# Reading a Nanobody Interface on a ParE-like Toxin Protein

## The target and its site

The target is a ParE-like toxin domain-containing protein from Acidobacteriota, and the sequence shown may be only one domain of it. ParE toxins are best known as the toxic half of bacterial toxin-antitoxin pairs.

Target sequence: MNRLRSFLTPGFRKLYGELPEHVQRQADEKYRLFRENPFHPPLEFQTKGKVWTVAIGRSYRAIARRIDDELHWVWTGSHEAYNSILKRFK

The binder is a nanobody, a single antibody domain that usually grips through three loops, CDR1 to CDR3. Residues are numbered sequentially along each chain.

Starting binder: EVQLQASGGGLVQPGGSLRLSCAASGIISNFILMSWYRQAPGKQREVVATILRSGSTHYQDSVEGRFTISRDMAKNTVYLQMNSLKPEDTAVYFCNADIISDYIEEYWGQGTQVTVSS

Nothing here is measured in a lab: the structures are computed, and each effect is called from a structure prediction model's own scoring of the interface.

The site has two faces. One is helical and highly charged, with target residues R13, Y16, R25, D28, E29, Y31, R32 and R35. The other is a strand, R5 to L8, with E70 on a neighbouring strand. In the starting model, CDR1 and CDR2 cover the helices, while CDR3 runs along the strand and also reaches Y31 and R35.

Each candidate below changes the parent, meaning the best design so far. Try to answer before reading on.

## CDR loops across the helices and the strand

Classify the effect of L33→D plus R53→M on predicted affinity: enhancing, neutral or detrimental? In the parent, L33 in CDR1 packs against target Y31, R32 and R35. R53 in CDR2 hydrogen-bonds to Y16 and forms a salt bridge with D28.

Result: Detrimental, by a wide predicted margin, so the parent stays. The model no longer settles on a binding pose. A likely reason is that methionine has no charge to offer D28, while aspartate puts a charge where leucine packed.

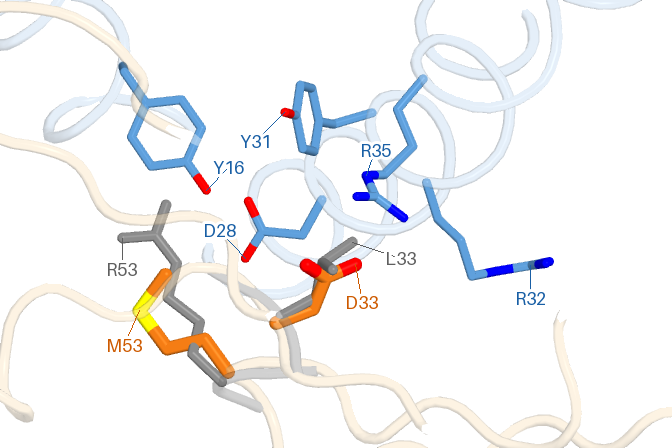
Close-up of L33→D and R53→M near target Y16, D28, Y31, R32 and R35, laid onto the earlier pose, with old side chains gray, new ones orange and target residues blue. The close-ups each come from a single predicted structure, whose polar contacts are dashed; the text counts only contacts that most of the models share.

Does S54→I plus D102→S affect how the binder is predicted to bind? S54, in CDR2, packs on target R25. D102, in CDR3, packs on F7, pairs backbone to backbone with L8 and forms a salt bridge with R13.

Result: It seems to, and predicted binding weakens greatly. The parent is kept. No reliable pose remains to inspect, but serine cannot replace aspartate's negative charge opposite R13, which may be part of the loss.

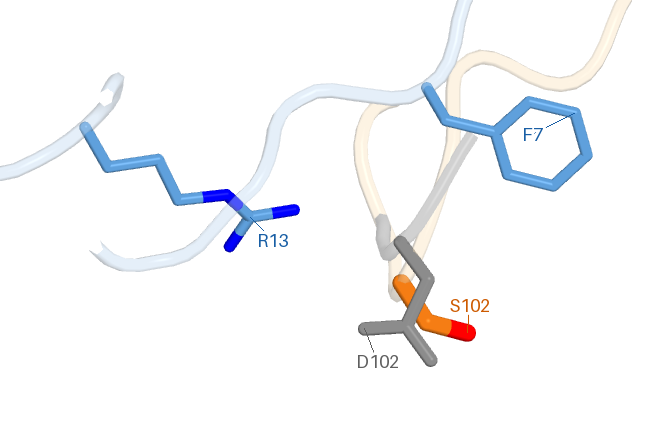
Close-up of D102→S near target F7 and R13.

Would you expect L52→F plus D98→E to help the binder engage the target? L52 in CDR2 packs on target E29 and R32. D98 in CDR3 hydrogen-bonds to Y31, packs on Y31 and R35, and forms a salt bridge with R35.

Result: No, the prediction is that it strongly hinders engagement, and the parent is unchanged. The pose is lost. Glutamate keeps the charge of aspartate, so charge alone does not explain this; the longer side chain at 98 or the bulky ring at 52 may fit poorly.

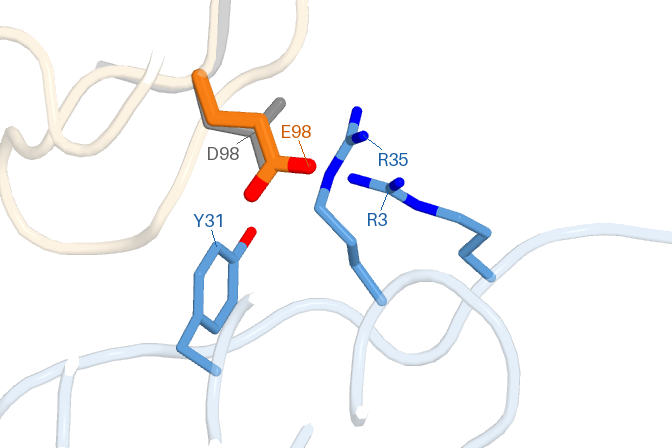
Close-up of D98→E near target R3, Y31 and R35, laid onto the earlier pose.

We need a binder at least as good as the parent. Does Y103→H plus I104→P clear that bar? Both residues sit in CDR3. Y103 packs on target R5, F7 and E70 and hydrogen-bonds to E70. I104 pairs backbone to backbone with S6 and packs on S6, L8 and Y31.

Result: No, it is predicted to fall far short, and the parent stands. The model finds no dependable pose. Proline restricts the backbone, which may disturb the pairing with S6.

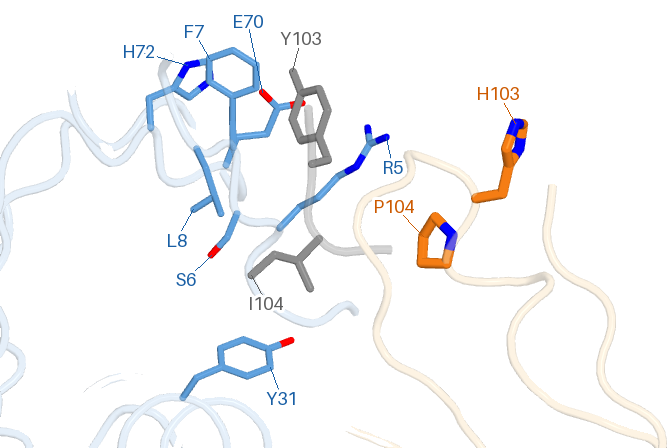
Close-up of Y103→H and I104→P near target R5, S6, F7, L8, Y31, E70 and H72, laid onto the earlier pose.

## CDR2 over the helices, with CDR3 beside it

Would L52→M plus S101→G likely compromise the hold on the target? L52 packs on target E29 and R32. S101, in CDR3, hydrogen-bonds to R13 through its backbone.

Result: Unlikely; the hold is predicted to tighten. Both mutations carry forward into a new parent. M52 still packs on E29 and R32 and now reaches D28 too, while G101 keeps the backbone bond to R13. Methionine's long, flexible side chain may suit this surface, but the two mutations are not separated.

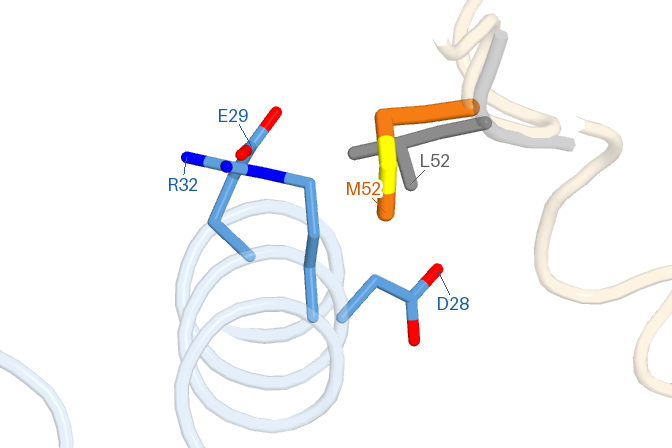
Close-up of L52→M near target D28, E29 and R32.

How does S35→E plus I104→Q fare against the target compared with the parent? S35, in CDR1, makes only slight contact with target R35. I104 still pairs with the S6 backbone and packs on S6, L8 and Y31.

Result: It is predicted to fare far worse, and the parent remains. Again no trustworthy pose appears. One plausible cause is polar glutamine standing where isoleucine's greasy side chain packed.

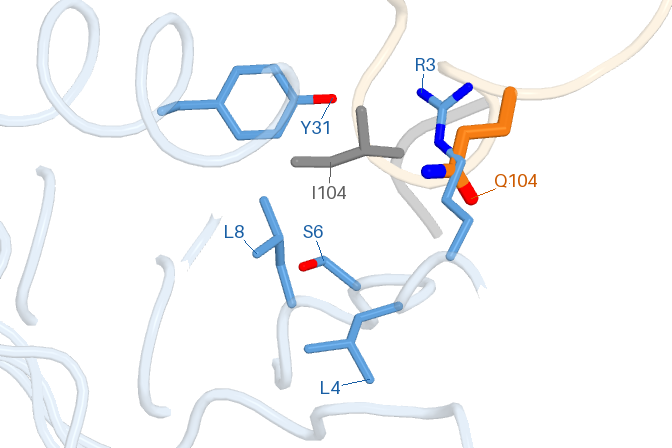
Close-up of I104→Q near target R3, L4, S6, L8 and Y31, laid onto the earlier pose.

Classify the effect of M52→L plus H58→N on predicted affinity: enhancing, neutral or detrimental? M52 packs on target D28, E29 and R32. H58, also in CDR2, hydrogen-bonds to E29 and R32 and packs on both.

Result: Detrimental, plainly though not drastically, so the parent keeps its place. L52 loses D28, and N58 keeps R32 but loses E29. Both new side chains are smaller, which may explain the reduced contact; their shares of the loss cannot be told apart.

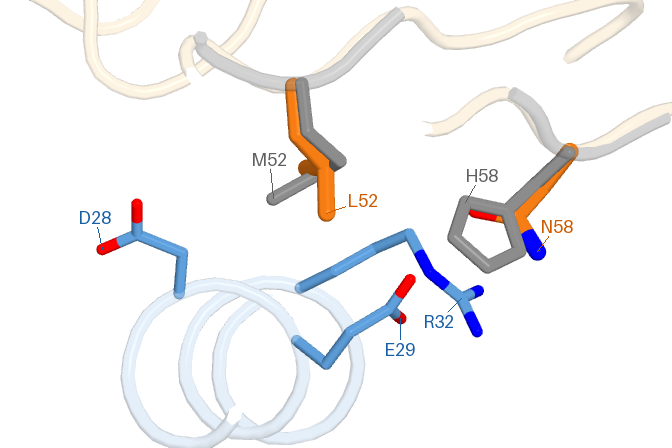
Close-up of M52→L and H58→N near target D28, E29 and R32.

Does T50→Q plus D98→T affect how the binder is predicted to bind? T50, in CDR2, packs on target R32. D98 hydrogen-bonds to Y31, packs on it and forms a salt bridge with R35.

Result: It seems to: predicted binding weakens, and the parent is retained. Q50 adds a hydrogen bond to R32, but T98 merely grazes Y31 and R35. Threonine has no charge to pair with R35, a likely cost that the gain at 50 does not offset.

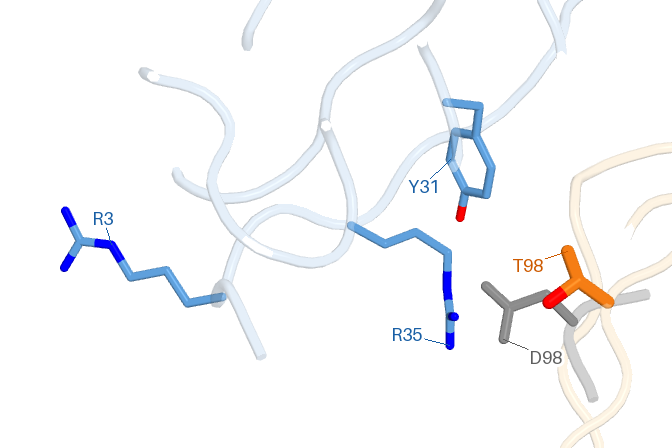
Close-up of D98→T near target R3, Y31 and R35.

## The end of CDR3 and the loops around it

Would you expect S56→Q plus E106→S to help the binder engage the target? S56, in CDR2, lies at the margin, lightly touching target E29. E106, near the end of CDR3, forms salt bridges with R3 and R35.

Result: Yes, it is predicted to help greatly, and both mutations join the parent. The contacts do not explain why. Q56 touches E29 as lightly as before, and S106 gives up both salt bridges for slight contact with M1 and R35. Elsewhere, binder W108 now packs on M1. Neither mutation can claim the gain alone.

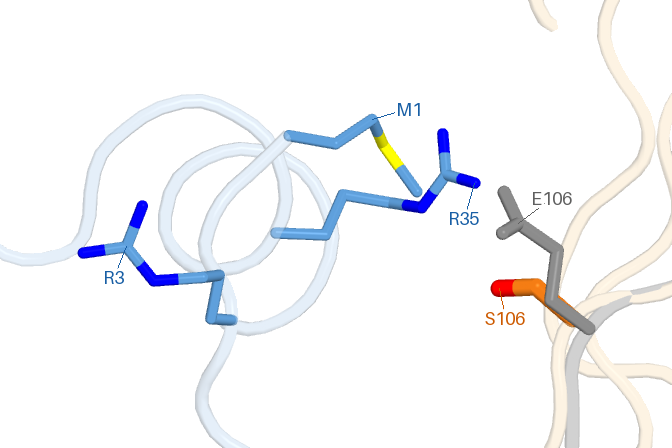
Close-up of E106→S near target M1, R3 and R35.

We need a binder at least as good as the parent. Does T50→V plus I104→T clear that bar? T50 packs on target R32; I104 pairs with the S6 backbone and packs on S6, L8 and Y31.

Result: No, it is predicted to fall far short. The parent is unchanged, and the pose is no longer defined. Threonine is smaller and more polar than isoleucine, so poorer packing at 104 is a reasonable suspicion.

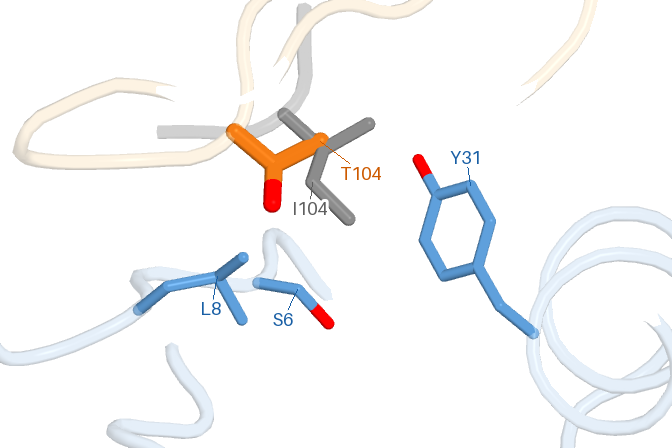
Close-up of I104→T near target S6, L8 and Y31.

Would L33→A plus E105→S likely compromise the hold on the target? L33 packs on target Y31, R32 and R35. E105, in CDR3, forms a salt bridge with R5.

Result: Yes, severely, according to the prediction, and the parent stays. Neither A33 nor S105 keeps a lasting contact with the target. The likely reason is simple loss: alanine is too small to replace leucine's packing, and serine has no charge for R5.

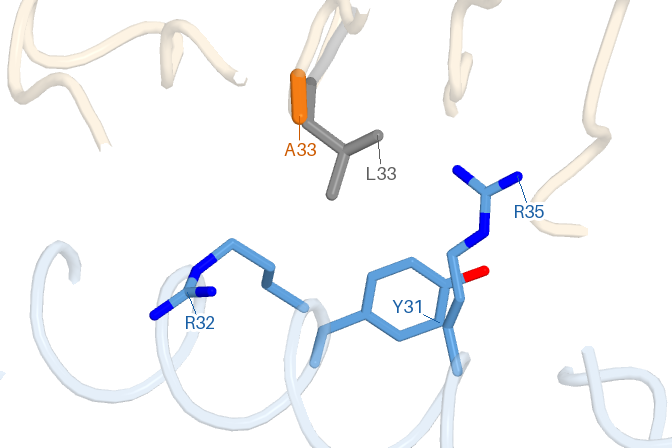
Close-up of L33→A near target Y31, R32 and R35.

## Position 52 together with position 106

How does M52→R plus S106→W fare against the target compared with the parent? M52 packs on target D28, E29 and R32, while S106 lightly touches M1 and R35.

Result: It is predicted to fare far worse, so the parent holds. No pose can be relied on. Tryptophan is much bulkier than serine and may not fit at 106, but the pairing leaves the cause open.

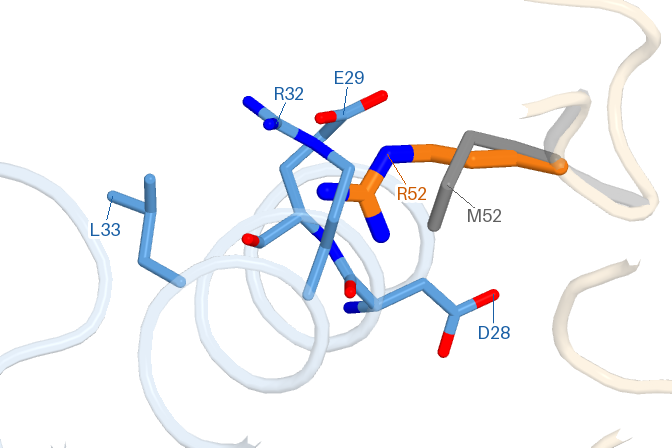
Close-up of M52→R near target D28, E29, R32 and L33, laid onto the earlier pose.

Classify the effect of M52→L plus S106→E on predicted affinity: enhancing, neutral or detrimental? The old contacts are the same: M52 on target D28, E29 and R32, and S106 slightly on M1 and R35.

Result: Detrimental, by a large predicted margin; the parent survives. L52 loses D28, while E106 forms salt bridges with R3 and R35. Those added charge pairs do not rescue the design. Nearby, Y37 loses its hydrogen bond to E36 and H58 its packing on E29, but why the drop is so large remains unclear.

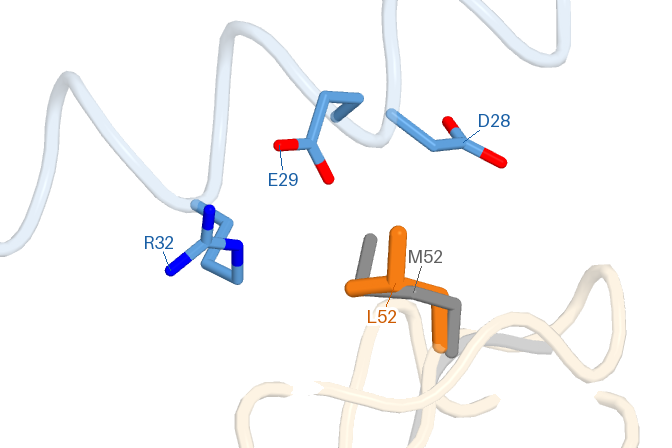
Close-up of M52→L near target D28, E29 and R32.

Does M52→W plus S106→V affect how the binder is predicted to bind? Once more, M52 covers target D28, E29 and R32, and S106 sits lightly against M1 and R35.

Result: It seems to: predicted binding weakens greatly, and the parent is kept. W52 packs on all three residues and even hydrogen-bonds to the D28 backbone. Yet L33 loses R35, T50 loses R32 and Y37 loses E36. Tryptophan's bulk may disturb these neighbours, so more contact at one position need not mean a better interface.

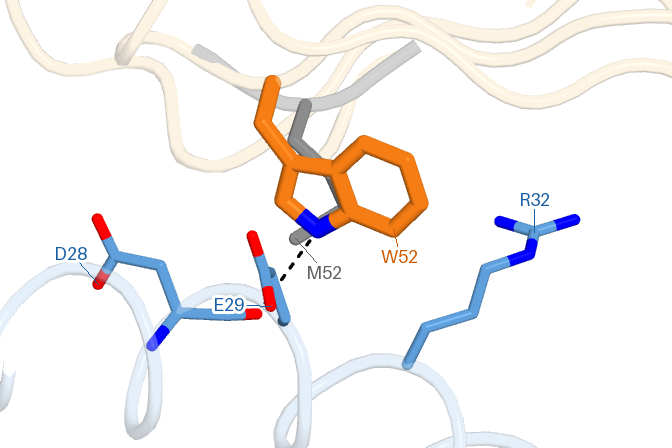
Close-up of M52→W near target D28, E29 and R32.

## The middle of CDR3 and its partners

Would you expect I100→N plus G101→Y to help the binder engage the target? I100 makes slight contact with target L8 and R13. G101 hydrogen-bonds to R13 through its backbone.

Result: No, it is predicted to hinder engagement badly, and the parent remains. The pose dissolves. A large tyrosine may not be tolerated where glycine has no side chain at all, though N100 could also contribute.

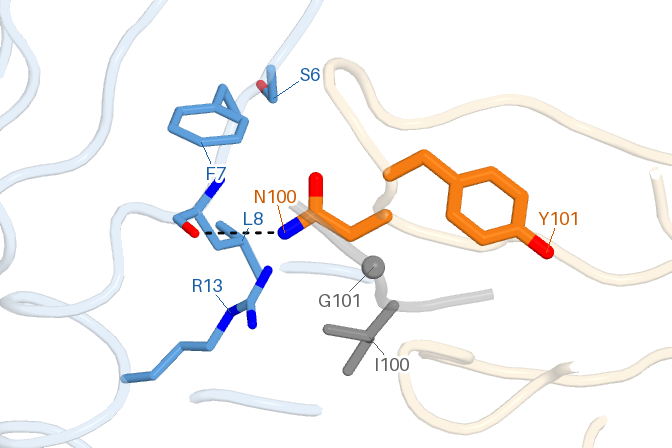
Close-up of I100→N and G101→Y near target S6, F7, L8 and R13.

We need a binder at least as good as the parent. Does D98→Q plus G101→R clear that bar? D98 bonds to target Y31 and forms a salt bridge with R35; G101 holds R13 by its backbone.

Result: No, the prediction puts it far short, leaving the parent in place. The model offers no firm pose. Glutamine lacks the charge that pairs with R35, and arginine adds positive charge near R13; either could hurt.

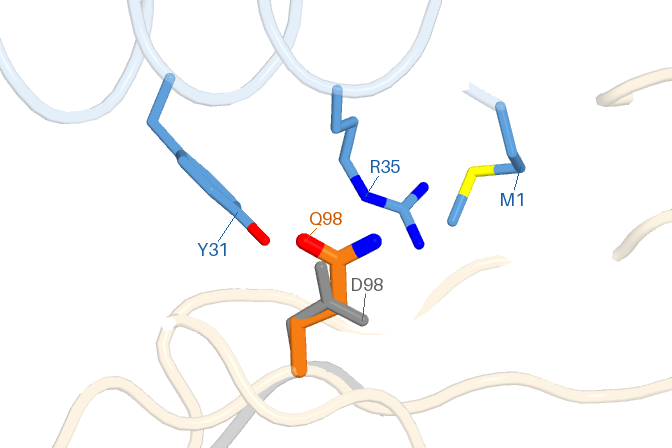
Close-up of D98→Q near target M1, Y31 and R35, laid onto the earlier pose.

Would R53→I plus Y103→H likely compromise the hold on the target? R53 hydrogen-bonds to target Y16 and forms a salt bridge with D28. Y103 packs on R5, S6, F7 and E70 and hydrogen-bonds to E70.

Result: Yes, the predicted hold is severely compromised, and the parent stands. No stable arrangement emerges. Isoleucine cannot supply the positive charge that faces D28, a probable part of the loss.

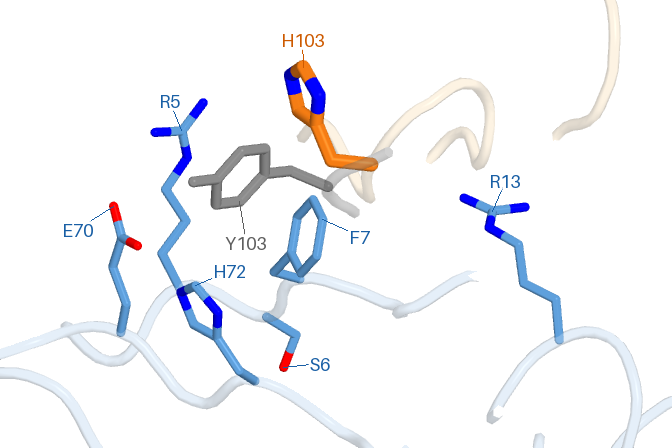
Close-up of Y103→H near target R5, S6, F7, R13, E70 and H72, laid onto the earlier pose.

How does S35→H plus D102→W fare against the target compared with the parent? S35 only grazes target R35. D102 packs on F7 and pairs backbone to backbone with L8.

Result: It is predicted to fare far worse, so the parent is not replaced. H35 gains a hydrogen bond to R35, but W102 loses both F7 and L8 and just brushes R13. Tryptophan's bulk probably does not fit aspartate's place.

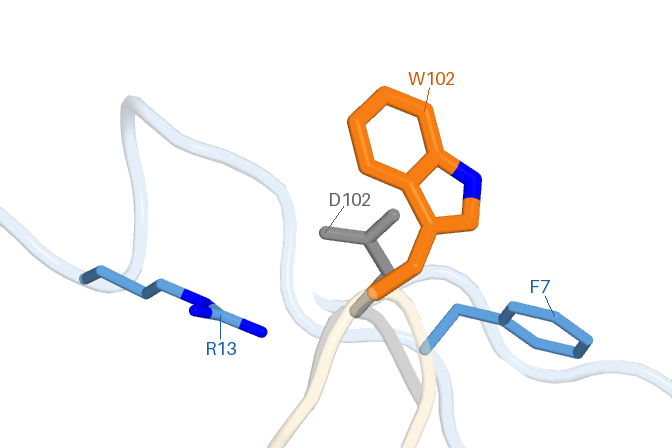
Close-up of D102→W near target F7 and R13.

The parent at this point is the overall best, predicted to be far better than the start. It carries L52→M, S56→Q, S101→G and E106→S.

Final binder: EVQLQASGGGLVQPGGSLRLSCAASGIISNFILMSWYRQAPGKQREVVATIMRSGQTHYQDSVEGRFTISRDMAKNTVYLQMNSLKPEDTAVYFCNADIIGDYIESYWGQGTQVTVSS

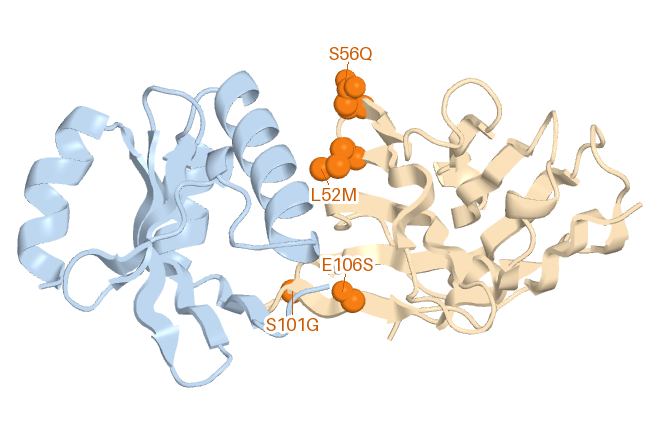
The whole final complex, with the target pale blue, the binder pale orange and the side chains that differ from the start shown as orange spheres.

## What this target wants from a binder

The predictions favor matching each face of the site with its own chemistry. On the helices, they favor a positive residue at 53 for D28 and a compact negative one at 98 for Y31 and R35. Leucine at 33 and methionine at 52 supply the packing; at 52, leucine, phenylalanine, arginine and tryptophan all appear in losing candidates. Histidine at 58 and threonine at 50 also look worth keeping.

Along the strand, the predictions favor isoleucine at 104, tyrosine at 103, aspartate at 102 and glutamate at 105. Together they combine backbone pairing with S6 and L8, packing on F7, and polar or charged contacts with E70 and R5. Glycine at 101 is compatible with the backbone bond to R13, whereas large side chains there appear only in failures.

Position 106 is a caution. Serine arrives with a large predicted gain despite losing two salt bridges, and glutamate, valine and tryptophan there all accompany large losses. Counting contacts is therefore not enough.

What to avoid, on these predictions, is removing charge at 53 or 98, putting polar residues or proline at 104, and adding bulk at 101 or 102. Every candidate changes two positions at once, so these are patterns rather than isolated effects. Testing the mutations singly would show which ones matter.